# Tuning a minibinder against a RelE/ParE family toxin

The target, a type II toxin-antitoxin system RelE/ParE family toxin: MLQIVFNKISAAEVSSIPTLEQLDLLGDFQVSESTLQTLDDARFGKMEKDGKILYRYVAKDYRIYFEVIEGKVIVHRVLHANSLNDFLFRTNISPTAGEDEILSQSKHFWKLIDEGKNASKA

The starting binder, 93 residues long: DDDKKLREAGIRLLEKMKIFLKFRDKLYKNELFRKAAEKIDDEVDELEEGIEKGKLSFEEIIEKIEELLRILEKLLKVFERIMKSKEEEEEEQ

This is the structural model for those sequences.
């Protein structure tokens, strides 16, 4: 199991989740190298921009966005699906596009990720 | 029956509270865990007040203890996993 590291932004986002739901999310969120290599767990997904890989984990109504750096999981954002709706519904003509593909095309989404990536360590 | 359930729930709560109190300062200092630790403290205070004022039935007391145990057990398990991983990295340096 890879070490999981939160920053000030992603830790605050987890903190805003109701306590039992927050603890379930943290307890279920476990990452192994084999899971990331195979992506055979449907909760995990992969997005790419400029040669860098961003991973996504689905926890019911939440999405955890992270990178793997030096064998550690660095959590950039923990977002509620509702906060992503503006990105998802702006492409009215692509009902077959997956959530990850739609978001990967959004400058605003990548700005959110970069804000988390640049946050200080929690 | 209710007396047995209350005794058993109370013993379990005391066991987990001893562990929580041992790590309470670390929990409060960590942004990830501070609100959960605050909720534990608040729920304990509410339970104590409800018992002292005689406002809770035995069934209500057991229910509140069981709810508190669910939060407490999850919190301690997650805290151990995350803080153990952090401590292992610090020892390698």
């Amino acid at each position: 199991m890879l070490q999981i590291v939160f920053n000030k932004i992603s830790a605050a986002e987890v903190s805003s989740i109701p306590t039992l739901e927050q603890l379930d999310l943290l307890g279920d969120f476990q990452v192994s190298e084999s899971t990331l290599q195979t992506l055979d767990d449907a909760r995990f997904g992969k997005m790419e921009k400029d040669g860098k890989i961003l991973y996504r984990y689905v926890a019911k109504d939440y999405r955890i966005y992270f990178e793997v750096i030096e064998g550690k999981v660095i959590v950039h954002r923990v977002l509620h699906a509702n906060s992503l709706n503006d990105f998802l519904f702006r492409t009215n003509i692509s009902p077959t596009a997956g959530e990850d593909e739609i978001l990967s095309q959004s400058k605003h989404f990548w700005k959110l990720i970069d804000e988390g990536k640049n946050a200080s360590k929690a | 029956d209710d007396d047995k359930k209350l005794r058993e729930a109370g013993i379990r709560l005391l066991e987990k509270m001893k562990i929580f109190l041992k790590f309470r300062d670390k929990l409060y200092k960590n942004e990830l865990f501070r609100k959960a630790a605050e909720k534990i403290d608040d729920e304990v205070d509410e339970l104590e007040e409800g018992i002292e004022k005689g406002k809770l039935s035995f069934e209500e007391i057991i229910e509140k203890i069981e709810e508190l145990l669910r939060i407490l057990e999850k919190l301690l398990k997650v805290f151990e996993r995350i803080m153990k991983s952090k401590e292992e990295e610090e020892e390698e340096q």

The site centres on a target helix bearing L20, L23 and L26, which meet I71, L75 and V78, respectively, in the binder's third helix. Binder K74 forms a salt bridge with target D24, and binder E89 with target K72. A binder loop covers target F6, A11 and V14, while the second helix reaches target T19.

All structures and outcomes here come from computational prediction, not measurement. Each step changes the reference, meaning the best binder so far.

## Step 1: R81V

Q: Binder R81, in the third helix, hydrogen-bonds to the backbone of target L26. In the model, does R81V tighten or loosen the complex?

A: It loosens it. Valine keeps no steady target contact, probably because it is too short to reach.

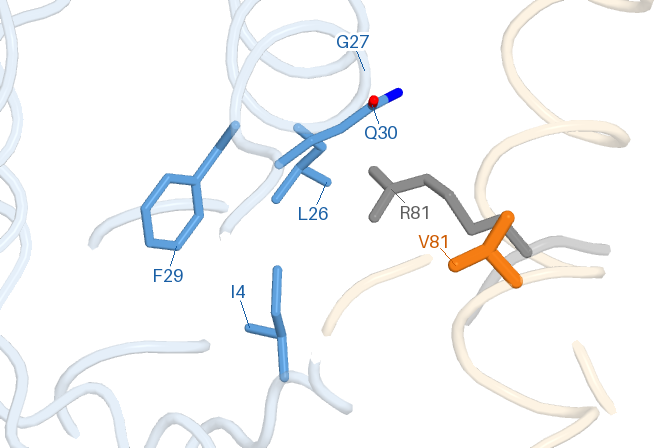
R81V near target L26, G27 and Q30, with the old side chain gray, the new one orange and target residues blue. Throughout, dashed lines are the polar contacts of just the one model drawn; a bond that most other predictions lack is treated as absent in the text.

## Step 2: A36K

Q: Binder A36, in the second helix, grazes target T19 and Q22. Is A36K predicted to disrupt association?

A: Yes, severely. The binder can no longer be placed with confidence, so no contacts explain the loss. Lysine may crowd a space suited to alanine.

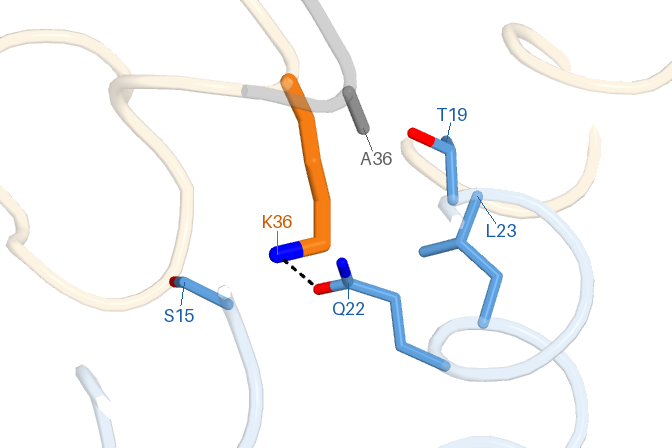
A36K near target T19, Q22 and L23.

## Step 3: K35T and L75F

Q: Binder K35, in the second helix, brushes target S15 and S16, while binder L75 rests on target L23. Do K35T and L75F weaken predicted binding?

A: Yes, they do. T35 lies against target S15 and hydrogen-bonds to its backbone, and F75 still meets target L23. The rigid ring may fit less well than leucine, but this step cannot separate the changes.

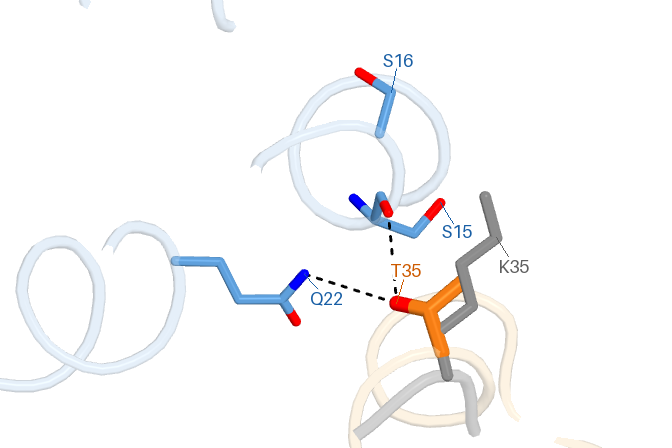
K35T near target S15, S16 and Q22.

## Step 4: S85Q

Q: Binder S85, late in the third helix, sits against target Q3. Is S85Q predicted to improve on the reference?

A: No, the two are roughly equal, and serine stays. Glutamine only skims target L2, Q3 and I4, so its extra length seems to add little.

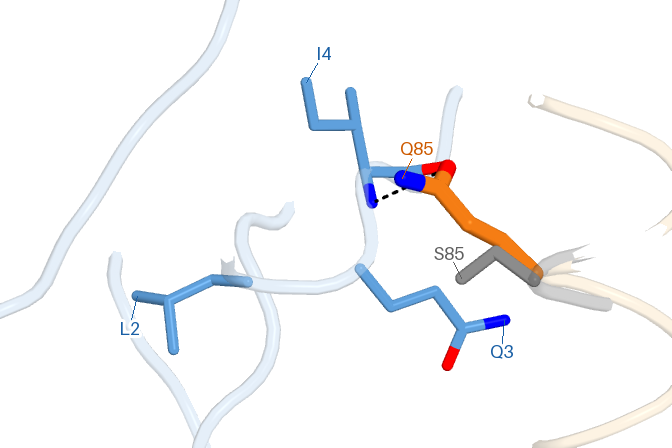
S85Q near target L2, Q3 and I4.

## Step 5: I82Y

Q: Binder I82, in the third helix, has no lasting target contact. What is the predicted binding consequence of I82Y?

A: Improvement. Tyrosine reaches target I4 and F6, probably covering hydrophobic surface that isoleucine cannot. Binder R81 also settles against target G27, while binder S85 loses its packing with target Q3. This design becomes the reference.

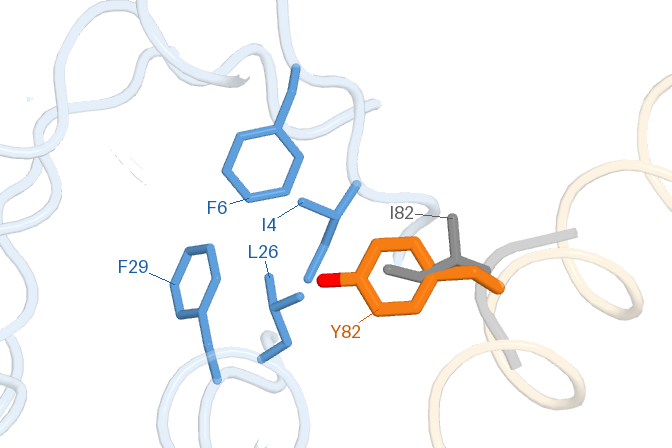
I82Y near target I4, F6, L26 and F29.

## Step 6: I71A

Q: Binder I71 lies against target L20. Does I71A reduce computed binding?

A: Yes, it reduces it. Alanine only grazes target L20 and L23, suggesting that this position needs hydrophobic bulk. Elsewhere, binder S85 regains target Q3, and binder R81 loses its packing with target G27.

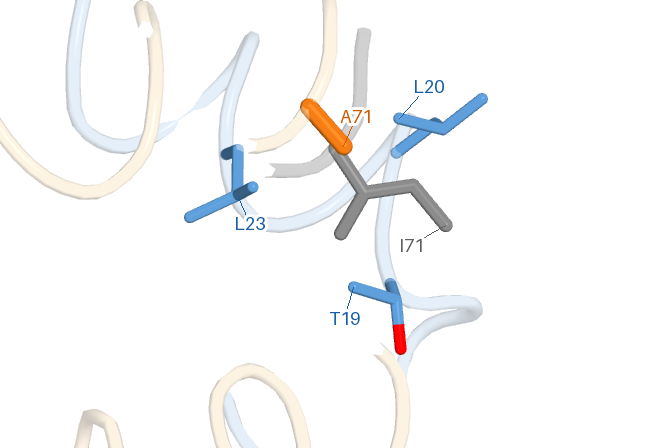
I71A near target T19, L20 and L23.

## Step 7: L32Y and R70E

Q: Binder loop residue L32 nestles against target F6, A11 and V14, and binder R70, in the third helix, brushes target L20. Do L32Y and R70E tighten or loosen the modelled complex?

A: They loosen it greatly, leaving no reliable arrangement to inspect. Tyrosine may be too large for this hydrophobic patch, though the charge reversal could also contribute.

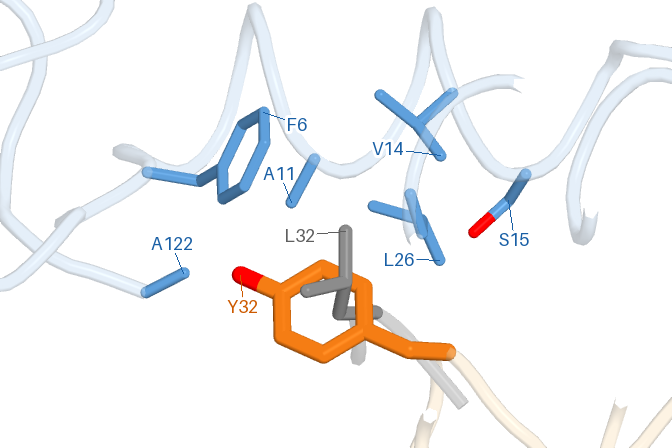
L32Y near target F6, A11, V14 and L26.

## Step 8: L75E and R81Q

Q: Binder L75 contacts target L23. Binder R81 hydrogen-bonds to the backbone of target L26 and G27 and leans on G27 and Q30. Are L75E and R81Q expected to disrupt association?

A: Yes, badly, and the binder's placement becomes uncertain. Burying a negative charge against leucine is a plausible cause, but shortening the arginine may matter too.

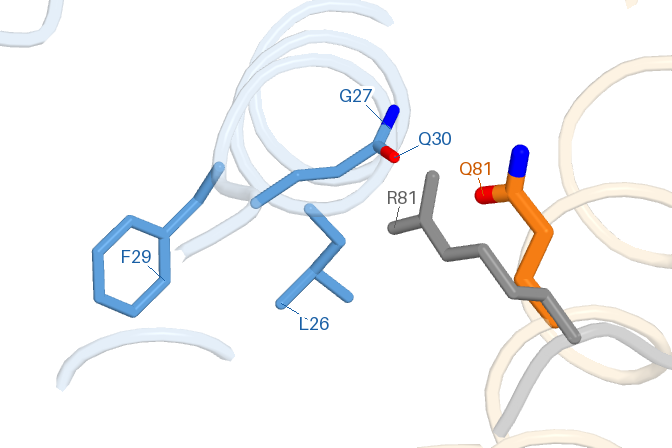
R81Q, laid onto the earlier design's pose, near target L26, G27 and Q30.

## Step 9: V78R

Q: Binder V78 rests on target L26. Does V78R weaken predicted binding?

A: Yes, sharply. Arginine touches target L23, L26 and G27 and hydrogen-bonds to the L23 backbone. These added contacts probably cannot repay the cost of placing a large, charged group among leucines.

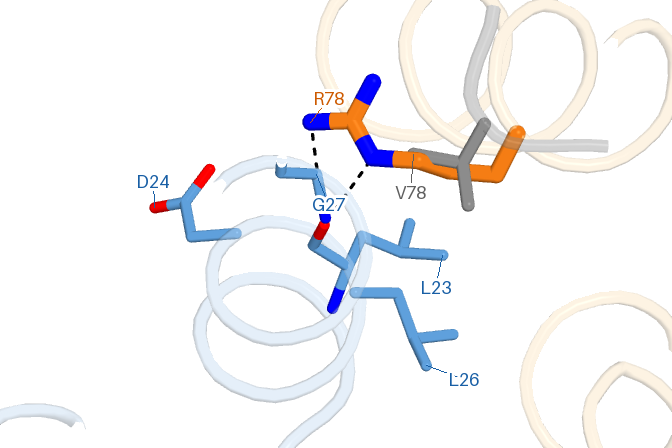
V78R near target L23, D24, L26 and G27.

## Step 10: K35T

Q: In the current reference, binder K35 lies against target S15 and hydrogen-bonds to its backbone. Is K35T alone predicted to be an improvement?

A: Yes, and it joins I82Y in the reference. Threonine stays against target S15 and hydrogen-bonds to target Q22. Binder A36 gains packing with target L23, and binder K74 with target L20 and D24. The short polar side chain may let the helices seat more closely. This points to L75F as the liability in step 3, although that design also lacks I82Y.

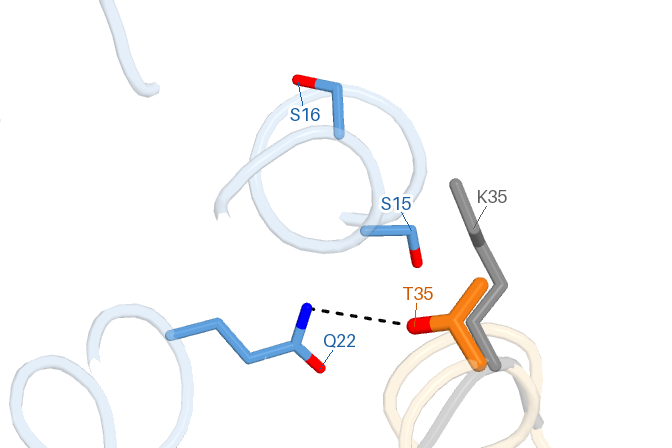
K35T near target S15, S16 and Q22.

## Step 11: A36E and Y82F

Q: Binder A36 now meets target L23, and binder Y82 covers target I4 and F6. How do A36E and Y82F affect modelled binding?

A: Decline. F82 keeps both partners, and E36 hydrogen-bonds to target T19 and Q22, but among other shifts binder T35 loses its bond to Q22. Glutamate may compete with threonine, though the missing tyrosine hydroxyl could also matter.

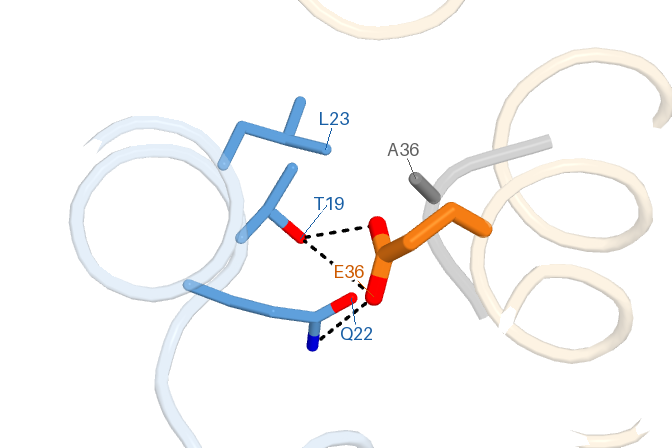
A36E near target T19, Q22 and L23.

## Step 12: I71A

Q: With T35 in place, binder I71 still contacts target L20. Does I71A reduce predicted binding in this setting?

A: Yes, it does. Alanine again only skims target L20 and L23, and binder K74 loses its packing with L20. The repeated result supports a need for bulk here.

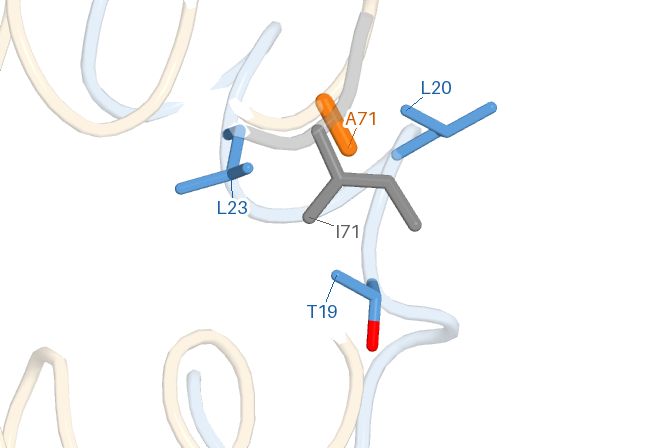
I71A near target T19, L20 and L23.

## Step 13: R81M

Q: Binder R81 still bonds to the backbone of target L26 and G27 and lies along G27 and Q30. Does R81M tighten or loosen the modelled complex?

A: Neither; it fares about the same, and arginine stays. Methionine gives up the hydrogen bonds but keeps contact with target Q30. Set beside valine's result in an earlier background, this suggests that reach matters more than charge.

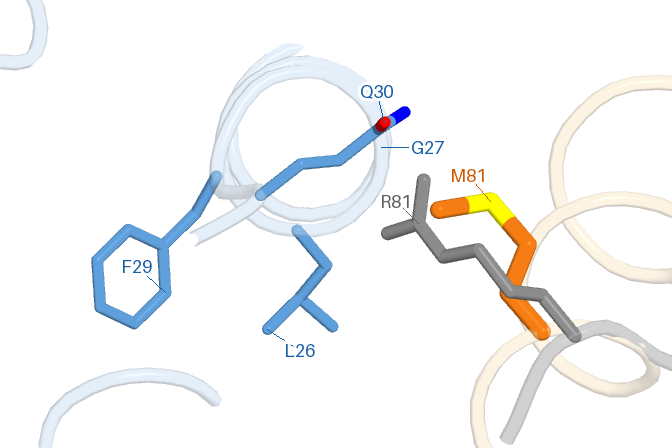
R81M near target L26, G27, F29 and Q30.

## Step 14: L32V and E92R

Q: Binder L32 contacts target F6, A11, V14 and L26, while E92, near the binder's end, has no steady target partner. Are L32V and E92R predicted to disrupt association?

A: No, they promote it, and both enter the reference. V32 keeps target F6, A11 and L26, and R92 just brushes target M1. Binder K86 gains target Q3, while packing lapses between binder E31, K74 and Y82 and target A11, D24 and F6, respectively. Valine may seat the loop better, or arginine may help by offsetting the binder's acidic tail; neither change is tested alone.

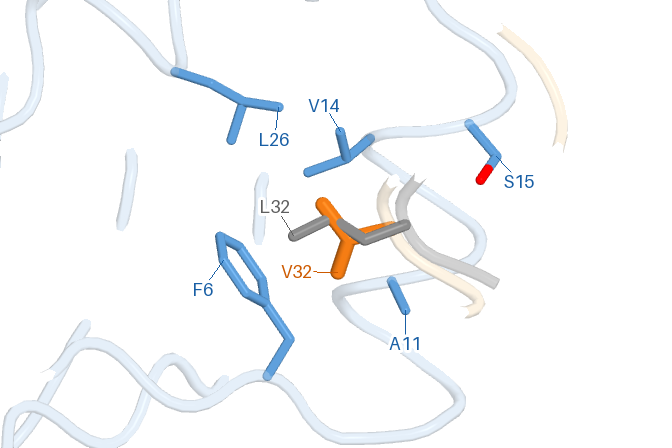
L32V near target F6, A11, V14 and L26.

## Step 15: A36K and K39L

Q: Binder A36 lightly touches target T19, Q22 and L23, and binder K39, a turn further on, rests on T19. Do A36K and K39L weaken computed binding?

A: Yes, they do. Both new side chains meet target T19, but binder T35 loses its hold on target S15 and Q22, and binder E31 its backbone hydrogen bond to S15. Bulk at position 36 may again displace useful neighbours, although K39L could share the blame.

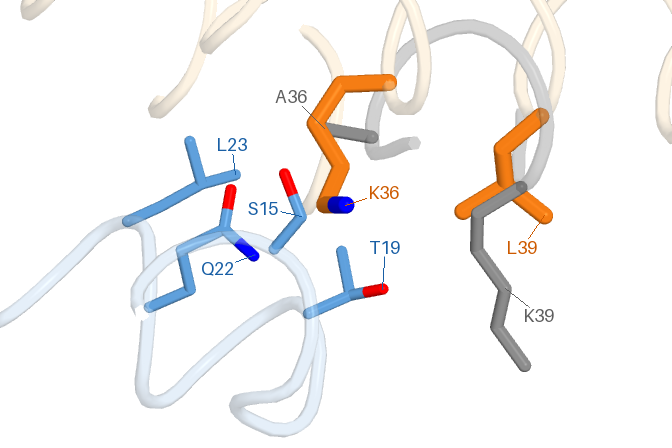
A36K and K39L near target S15, T19, Q22 and L23.

## Step 16: S85M

Q: Binder S85 now only grazes target M1, L2 and Q3. Is S85M predicted to improve on the reference?

A: No, it is roughly equal and is not kept. Methionine reaches target M1 and binder F33 gains target L26, while binder K74 slips from target L20. As with glutamine, this peripheral position seems tolerant.

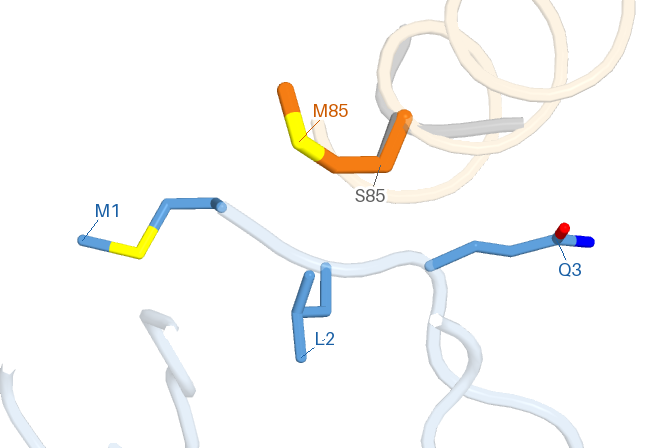
S85M near target M1, L2 and Q3.

## The resulting design

The best design carries L32V, K35T, I82Y and E92R: DDDKKLREAGIRLLEKMKIFLKFRDKLYKNEVFRTAAEKIDDEVDELEEGIEKGKLSFEEIIEKIEELLRILEKLLKVFERYMKSKEEEEERQ

Its modelled interface is confident, and it is predicted to bind far better than the starting design.

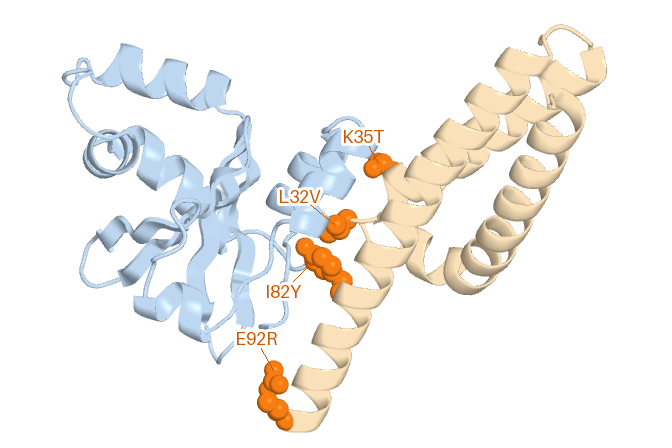
The final complex, with the target pale blue, the binder pale orange and side chains that differ from the start as orange spheres.

## What this target wants

The predictions favor aliphatic side chains at binder positions 71, 75 and 78 against target L20, L23 and L26, flanked by binder K74 pairing with target D24. They favor tyrosine at binder position 82, which in the final model contacts target I4 and L26 and hydrogen-bonds to the L26 backbone. Binder position 81 appears to need length, from arginine or methionine.

Elsewhere on the binder, the preferred combination is a compact hydrophobic residue at 32 facing target F6 and A11, threonine at 35 bonding to target Q22, and alanine at 36. Position 85 is permissive, and the separate value of R92 is unknown.

The predictions argue against trimming binder position 71 to alanine or 81 to valine, and against arginine at 78. Large charged residues at 36 also fare poorly. Paired changes suggest, less firmly, avoiding tyrosine at 32 and phenylalanine or glutamate at 75. Extra contacts appear to help only when a side chain's size and polarity suit the surface it meets.